Changing a small binder against a target site rich in acidic residues

The target is the Carboxypeptidase regulatory-like domain-containing protein from Xanthocytophaga, possibly only one domain of it: MKKAALGLLILTLLSFAFTTPKQITTTALRVTVLDDAGNIQEGAKVTLYKTQEDFEKEQNPVSAAQTTSNKGFVIFRSLEPKIYYVAVSKGDLDNSGGSTQTQELKSGAVNKVNIIIE
The binder is a minibinder of 74 residues, which starts as: SEVEETLAFVKKAKKISKTPREFKVLVKPYVRARGNRAEDLDNPDGTKSIEIRFPNSKARIRANLESGTIVVID

This is the structural model for those sequences.
């Protein structure tokens, strides 16, 4: 009675522990947007693409574009440990003349890039 | 006119470019080198355009990246 209920409870807890989803130690990317003088840029639209083809064709973004806050950055979460392609625009400024791709992202870390718009 | 010259360049760039990004890489430097503005525009229908503005004209050139349609707006 009590031992059977305790056994069921322990088995249930163990099953929950073993069946909990693999909690993503998520691979994330923080994109900070700067102007060519090094000032952070609020209100910049940041779009992330998984492949060079999607980047070139401006299709199939990883997620909806994000807009930088007064801290000048956005964070993309639940990424793969690979190179991503970044498009940034704010008014007449963009990153088309500068860096457009990340390093290969380190798994399970918040990876950081600075993107200059001009 | 500046608008007419820019329109001709944009049409040529659209003909020779293979992707929206390539089109933008051709057009934006040309527009900016002449003292004009080029901005990315999200259209209400979910498509995207480049809009070109001229400091001394109300005219704008809008090039839809998906349809390839290029119009002048006064």
């Amino acid at each position: 009675m009590k031992k059977a209920a305790l056994g069921l409870l322990i088995l249930t807890l163990l099953s929950f522990a073993f069946t909990t989803p693999k909690q993503i130690t998520t691979t994330a990317l923080r994109v900070t947007v700067l102007d060519d003088a090094g000032n952070i840029q609020e209100g910049a639209k940041v779009t992330l693409y998984k492949t060079q083809e999607d980047f070139e064709k401006e299709q199939n973004p990883v997620s909806a574009a994000q807009t930088t806050s007064n801290k000048g950055f956005v964070i993309f979460r639940s990424l793969e440990p690979k190179i991503y392609y970044v498009a940034v625009s704010k008014g007449d400024l963009d990153n088309s003349g500068g860096s457009t791709q990340t390093q290969e992202l380190k798994s399970g870390a918040v990876n950081k890039v600075n993107i200059i718009i001009e | 006119s500046e608008v007419e010259e820019t329109l001709a360049f944009v049409k040529k760039a659209k003909k020779i470019s293979k992707t929206p990004r390539e089109f933008k890489v051709l057009v934006k430097p040309y527009v900016r080198a002449r003292g004009n503005r080029a901005e990315d525009l999200d259209n209400p229908d979910g498509t995207k355009s480049i809009e070109i503005r001229f400091p001394n004209s109300k005219a704008r050139i809008r090039a839809n990246l998906e349809s390839g349609t290029i119009v002048v707006i006064d």

The site on the target is mostly loop and strand, with a short helical stretch at Phe55, Glu56 and Lys57. Much of it is acidic: Glu56, Glu58, Asp92, Asp94 and Glu118 all carry negative charge, while Lys45 and Lys57 add positive spots. The binder meets it mainly with its second helix, where Arg21, Lys24, Lys28 and Arg32 pair with those acids. Thr19 and Pro20 sit at the start of that helix, and the first strand, from Arg37 to Asp42, lies near Gly91, Asp92 and Lys45. Every pose and every verdict below is a structure prediction model's view of the interface, not a lab result. Each variant is built on the running best and compared with it.

1. What happens when Ile50 to Tyr, in the second strand, is combined with Gly68 to Asp, in a loop? Neither old residue has a steady contact with the target. The variant is expected to be a stronger binder, and it becomes the running best. Tyr50 now lightly touches the target's Asp94, while Asp68 still reaches nothing. Nearby, the binder's Lys28 and Arg32 both gain hydrogen bonds to the backbone of Glu118, though Arg32 gives up its salt bridges with Asp92 and Asp94. A likely reason is that tyrosine, with its polar hydroxyl, suits the edge of a charged site better than isoleucine does, but the two mutations are not separated.

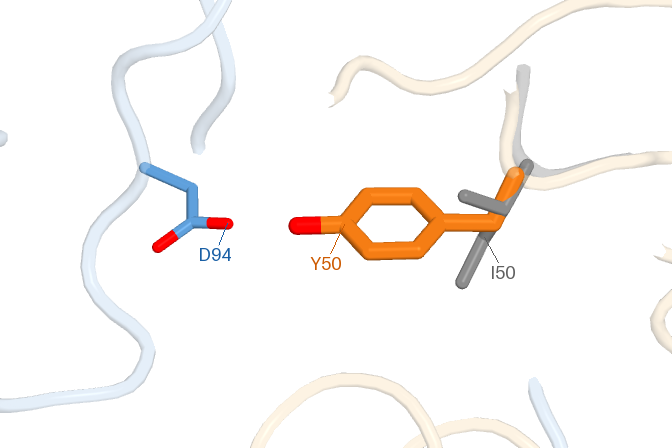
Close-up of Ile50 to Tyr beside the target's Asp94, with the old side chain in gray, the new one in orange and the target in blue. These views use one predicted model apiece and draw its polar contacts as dashes; only those that persist from model to model count as bonds in the text.

2. Can one positive residue stand in for another? Here Lys24 to Arg, in the second helix, comes with Asp40 to Gly, in the first strand. Lys24 forms a salt bridge with the target's Glu58, and Asp40 lies lightly against Ser89 and Gly91. The pair is expected to hurt, so the running best stays. Arg24 keeps the salt bridge and even rests more closely on Glu58, whereas Gly40 loses its light contacts. The loss may therefore come more from glycine, which has no side chain and makes a strand more flexible, though this variant cannot prove it.

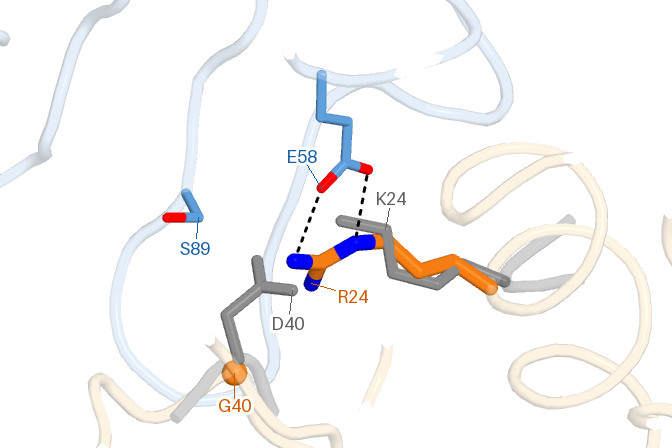
Close-up of Lys24 to Arg and Asp40 to Gly, with the target's Glu58 and Ser89.

3. How much does trimming two side chains matter? Glu22 to Asp shortens an acid in the second helix that grazes the target's Glu56, and Ala38 to Gly removes a methyl group in the first strand, close to Gly91 and Asp92. This variant is expected to be a much weaker binder and is set aside. The model finds no placement it trusts, so there are no new contacts to read. Added flexibility from glycine in the strand is one possible cause, but the shortened acid may share the blame.

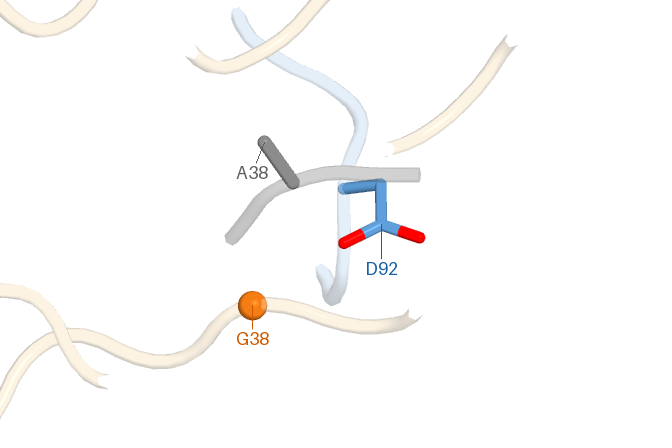
Close-up of Ala38 to Gly, with the target's Asp92.

4. What if two polar contacts are rebuilt with rings? Thr19 to His changes the loop residue that hydrogen-bonds to the backbone of the target's Glu56 and rests against it. Arg32 to Tyr changes the helix residue that hydrogen-bonds to the backbones of Asp92 and Glu118. Together they are expected to hurt badly, and the running best is kept. No reliable pose emerges. Tyrosine lacks arginine's positive charge, which probably matters beside two acids, but the histidine cannot be ruled out as a cause.

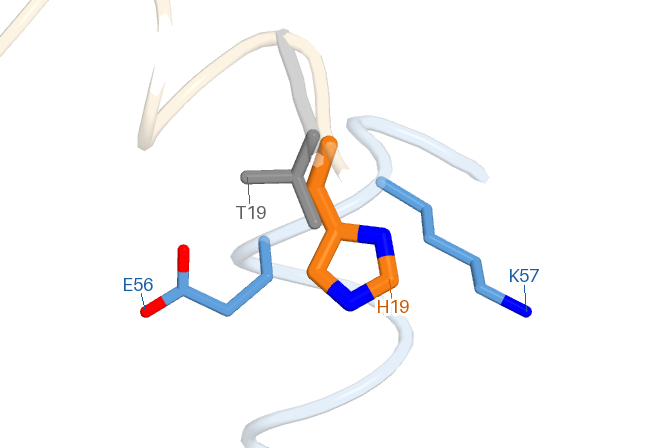
Close-up of Thr19 to His, with the target's Glu56 and Lys57.

5. Does it help to take a negative charge away from a negative neighbor? Glu22 to Leu does so in the second helix, where the old residue lightly meets the target's Glu56. Its partner is Leu65 to Gln, in a loop that brushes Glu58. The variant is expected to be far weaker, leaving the running best unchanged. The model offers no dependable pose, and the old contacts are too slight to explain so large a drop.

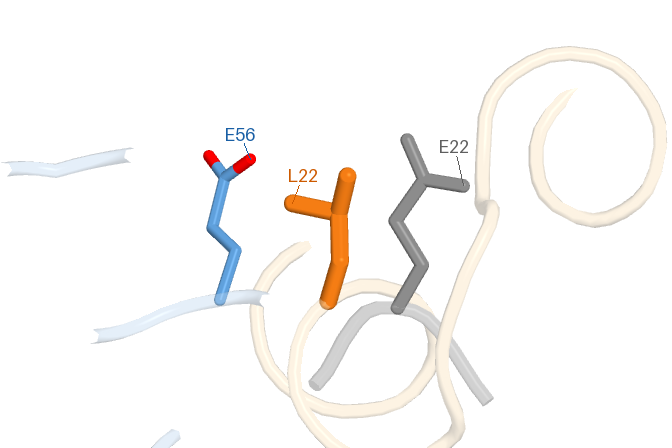
Close-up of Glu22 to Leu, with the target's Glu56.

6. Can mutations away from the target matter at all? Asn36 to Ser sits in a loop and Val71 to Ser in the fourth strand, and neither old residue has a steady contact. The pair is expected to help, and it is carried forward as the running best. Both serines remain clear of the target. The one new contact is the binder's Glu39 resting against Asp92, and since both are acids, that hardly accounts for the gain. The contacts leave this result unexplained.

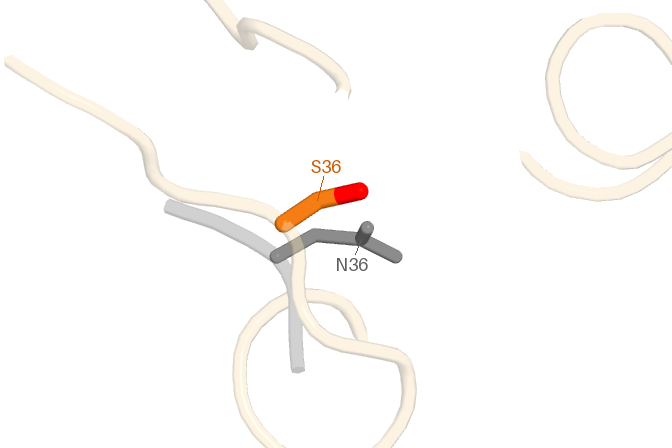
Close-up of Asn36 to Ser, with no target residue near enough to be drawn.

7. Will histidine do arginine's work? Arg32 to His and Arg37 to His test this twice, in the second helix and the first strand. Arg32 hydrogen-bonds to the backbones of the target's Asp92 and Glu118, and Arg37 packs against Asp92 and forms a salt bridge with it. The double change is expected to be a much weaker binder, so it goes no further. His32 still leans on Asp92 but loses both hydrogen bonds, while His37 trades its salt bridge for a hydrogen bond to Asp92. Histidine is shorter than arginine and mostly uncharged at neutral pH, which likely makes it a poorer partner for these acids.

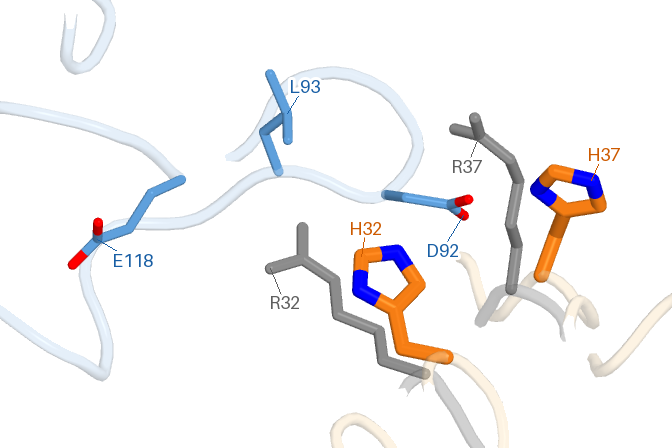
Close-up of Arg32 to His and Arg37 to His, with the target's Asp92, Leu93 and Glu118.

8. What does a proline within a helix cost, if anything? Pro29 to Glu replaces one in the second helix, and Arg62 to Gly changes the third strand. Neither old residue steadily touches the target. This variant is expected to be a far stronger binder and becomes the running best. Neither new residue reaches the target, and the contact between the binder's Glu39 and Asp92 disappears. The gain may come from within the binder: proline fits poorly inside a helix and glutamate fits well. The share owed to Gly62 is unknown.

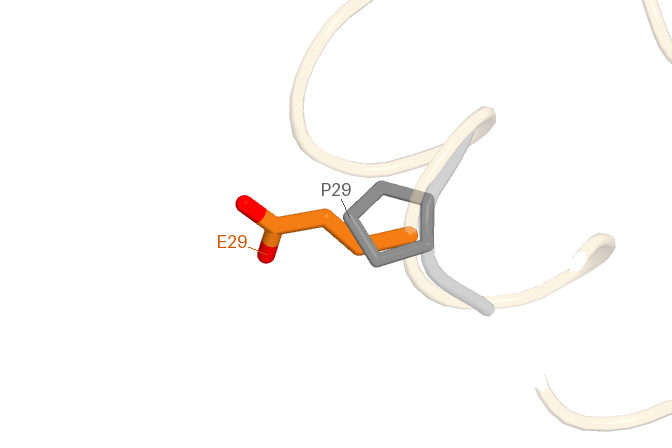
Close-up of Pro29 to Glu, with no target residue near enough to be drawn.

9. How much rests on Arg21? This helix residue packs on the target's Phe55, Glu56 and Glu58, hydrogen-bonds to the backbone of Phe55 and forms a salt bridge with Glu58, while its own backbone bonds to that of Glu56. The variant has Arg21 to Ala, along with Asp40 to Tyr in the first strand, where the aspartate grazes Ser89. It is expected to hurt severely, and the running best stands. The model gives no trustworthy pose. Alanine has neither the length nor the charge to replace arginine, which is a probable cause, though Tyr40 may add to it.

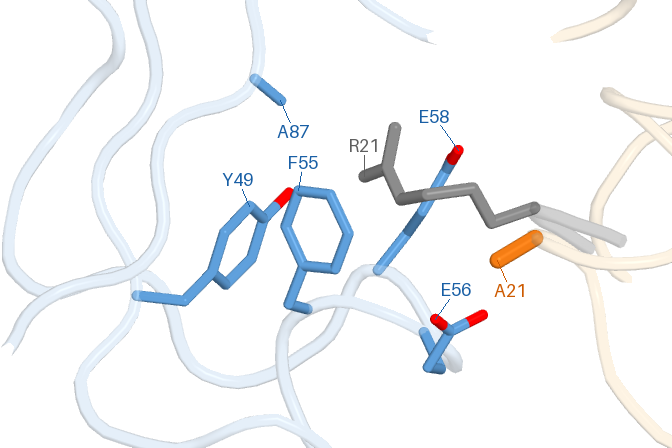
Close-up of Arg21 to Ala, laid onto the earlier design's pose, with the target's Tyr49, Phe55, Glu56, Glu58 and Ala87.

10. Could a large aromatic ring fill the same place? Arg21 to Trp swaps the arginine and its contacts with Phe55, Glu56 and Glu58 for bulk, and Ala38 to His enlarges the small strand residue near the target's Gly91 and Asp92. The outcome is expected to be a much weaker binder, so neither mutation is kept. Again there is no pose to rely on. Tryptophan has size but no positive charge for Glu58, a plausible reason, with His38 as a second suspect.

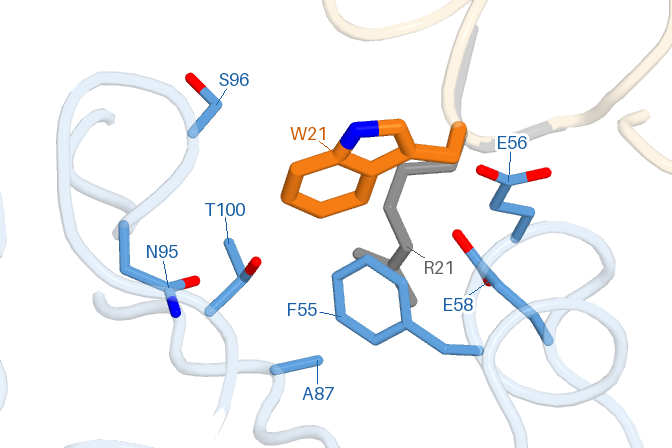
Close-up of Arg21 to Trp, with the target's Phe55, Glu56, Glu58, Ala87, Asn95, Ser96 and Thr100.

11. What if the charge facing Glu58 is altered from two sides? Lys24 to Tyr replaces the helix residue that forms a salt bridge with this target acid, and Leu65 to Asp alters the loop residue that lightly touches it. The pair is expected to hurt a great deal, and the running best remains. No firm pose results. The variant removes a positive charge near Glu58 and adds a negative one, so weaker attraction and some repulsion are likely.

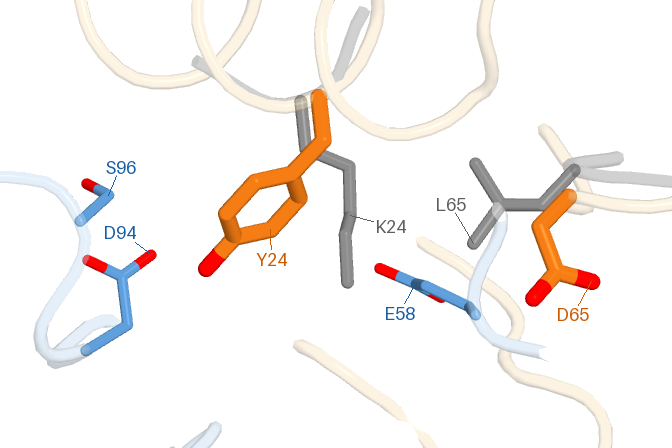
Close-up of Lys24 to Tyr and Leu65 to Asp, laid onto the earlier design's pose, with the target's Glu58, Asp94 and Ser96.

12. Is the start of the second helix open to change? Thr19 to Asn alters the residue that hydrogen-bonds to the backbone of the target's Glu56, and Pro20 to Lys alters the one resting on Lys57 and Glu58. This variant is expected to be a far weaker binder and is not adopted. Asn19 still lies against Glu56 but without the hydrogen bond, and Lys20 keeps Glu58 while losing Lys57. Those lost contacts fit the result, and two lysines would tend to repel each other.

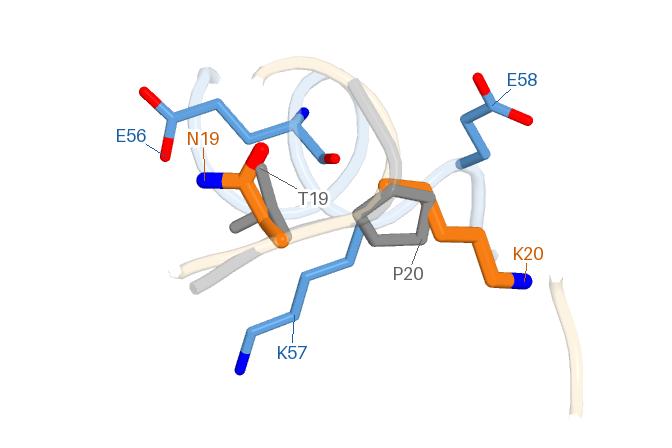
Close-up of Pro20 to Lys and Thr19 to Asn, with the target's Glu56, Lys57 and Glu58.

13. Does histidine at position 32 fare differently with another partner? Arg32 to His again removes the residue that hydrogen-bonds to the backbones of the target's Asp92 and Glu118, this time with Val25 to Leu, a helix residue that skims Ser96. The pair is expected to be a weaker binder, and the running best does not change. Leu25 rests more fully on Ser96 and the binder's Thr19 gains a hydrogen bond to Glu56, yet His32 only grazes Asp92 and Glu118. Losing arginine's reach and charge there probably outweighs the gains.

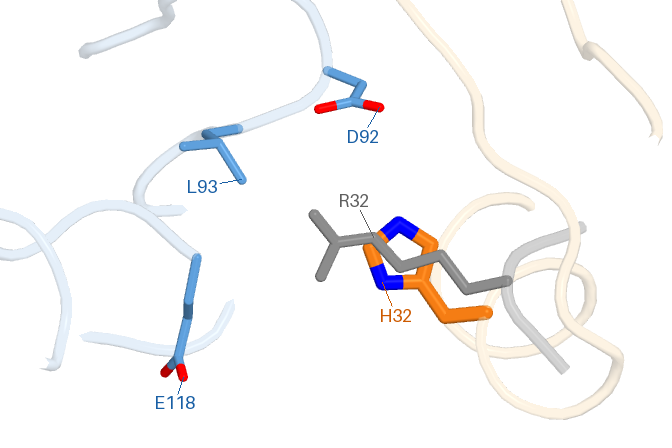
Close-up of Arg32 to His, with the target's Asp92, Leu93 and Glu118.

14. Do extra contacts make a better design? Ala38 to Leu enlarges the strand residue near the target's Gly91 and Asp92, and Asp42 to Glu lengthens an acid lightly touching Lys45. The variant is expected to hurt strongly, so it is dropped. Leu38 makes only the same light contacts, but Glu42 forms a salt bridge with Lys45, and the binder's Lys48 and Tyr50 both gain polar contacts with Glu58. On paper the interface looks richer, so its contacts do not explain the drop.

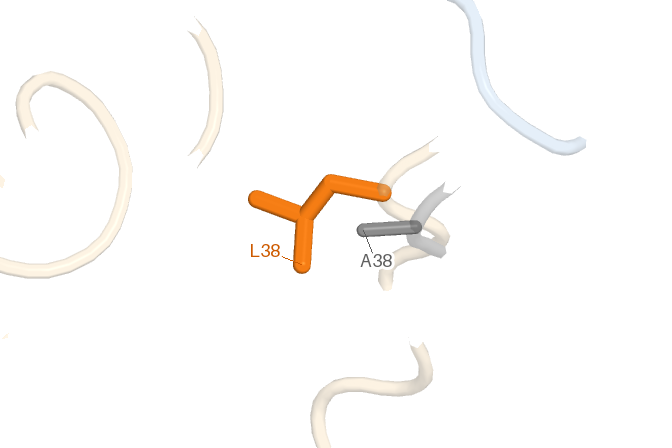
Close-up of Ala38 to Leu, with no target residue near enough to be drawn.

15. What do two neighboring changes do at the start of the helix? Pro20 to Gln replaces the residue resting on the target's Lys57 and Glu58, and Arg21 to Ile replaces the one that packs on Phe55, Glu56 and Glu58 and forms a salt bridge with Glu58. Together they are expected to give a much weaker binder, and the running best holds. The model settles on no convincing pose. Isoleucine is oily and uncharged, likely a poor match for the acids here, though Gln20 may contribute.

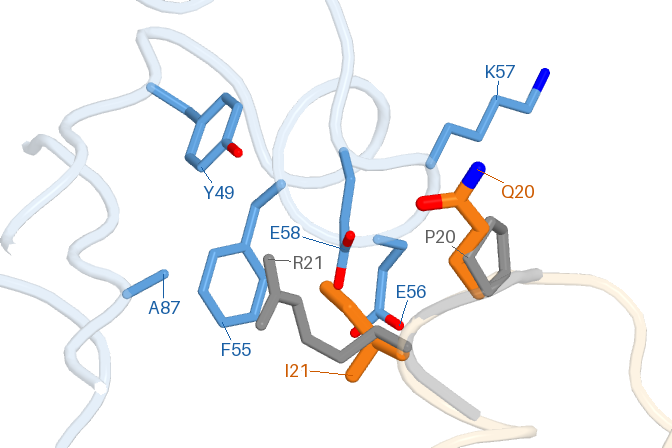
Close-up of Arg21 to Ile and Pro20 to Gln, laid onto the earlier design's pose, with the target's Tyr49, Phe55, Glu56, Lys57, Glu58 and Ala87.

16. Can tyrosine at position 21 succeed if its neighbor stays positive? Arg21 to Tyr removes the salt bridge with the target's Glu58 and the hydrogen bond to the backbone of Phe55, while Lys24 to Arg changes the other helix residue paired with Glu58. The variant is expected to be far weaker and is not carried forward. Tyr21 still packs on Phe55 and Glu56 and gains a hydrogen bond to the backbone of Gly97, and Arg24 keeps its salt bridge. However, Thr19 and Arg32 lose their hydrogen bonds to the backbones of Glu56 and Asp92. The missing positive charge at position 21 is a likely reason.

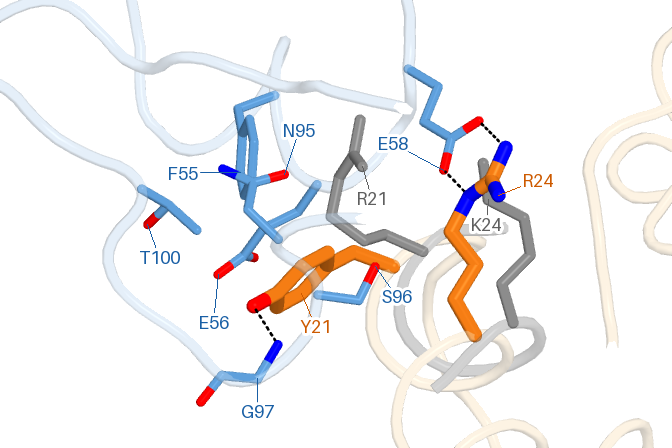
Close-up of Arg21 to Tyr and Lys24 to Arg, with the target's Phe55, Glu56, Glu58, Asn95, Ser96, Gly97 and Thr100.

The best design overall is the running best from the eighth variant. It carries Pro29 to Glu, Asn36 to Ser, Ile50 to Tyr, Arg62 to Gly, Gly68 to Asp and Val71 to Ser, and is expected to be a far stronger binder than the start: SEVEETLAFVKKAKKISKTPREFKVLVKEYVRARGSRAEDLDNPDGTKSYEIRFPNSKARIGANLESDTISVID

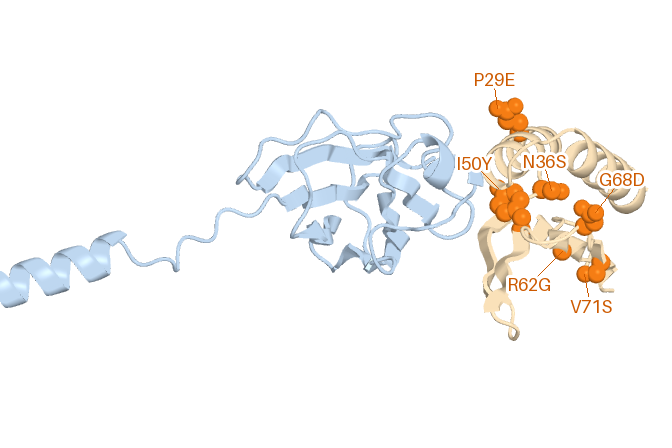
The whole final complex, with the target in pale blue, the binder in pale orange and the side chains that differ from the start shown as orange spheres.

What, then, does this target want from a binder? The predictions favor a helix that presents positive side chains to its acids. Arg21 has the clearest support: alanine, tryptophan, isoleucine and tyrosine all come out far weaker there, each with a different partner mutation. Arginine also looks best at position 32, where histidine loses twice and tyrosine once. Position 24 seems to want a positive charge facing Glu58, and lysine is the safer choice, although arginine was only tried alongside other changes. Lys28, which meets Asp94 and the backbone of Glu118, was never varied, so its role rests on its contacts alone.

At the start of the helix, the predictions favor keeping Thr19, for its hydrogen bond to the backbone of Glu56, and Pro20, for its packing on Lys57 and Glu58. In the first strand, they favor a small alanine at position 38, since glycine, histidine and leucine all appear in much weaker variants, and an arginine at position 37 beside Asp92. The things to avoid are uncharged replacements for the helix's key arginines and new negative charge near Glu58.

The predicted gains came from positions with little or no contact with the target, and one plausible lesson is to take proline out of the middle of a helix. Every variant joined two mutations, so credit and blame within each pair remain uncertain.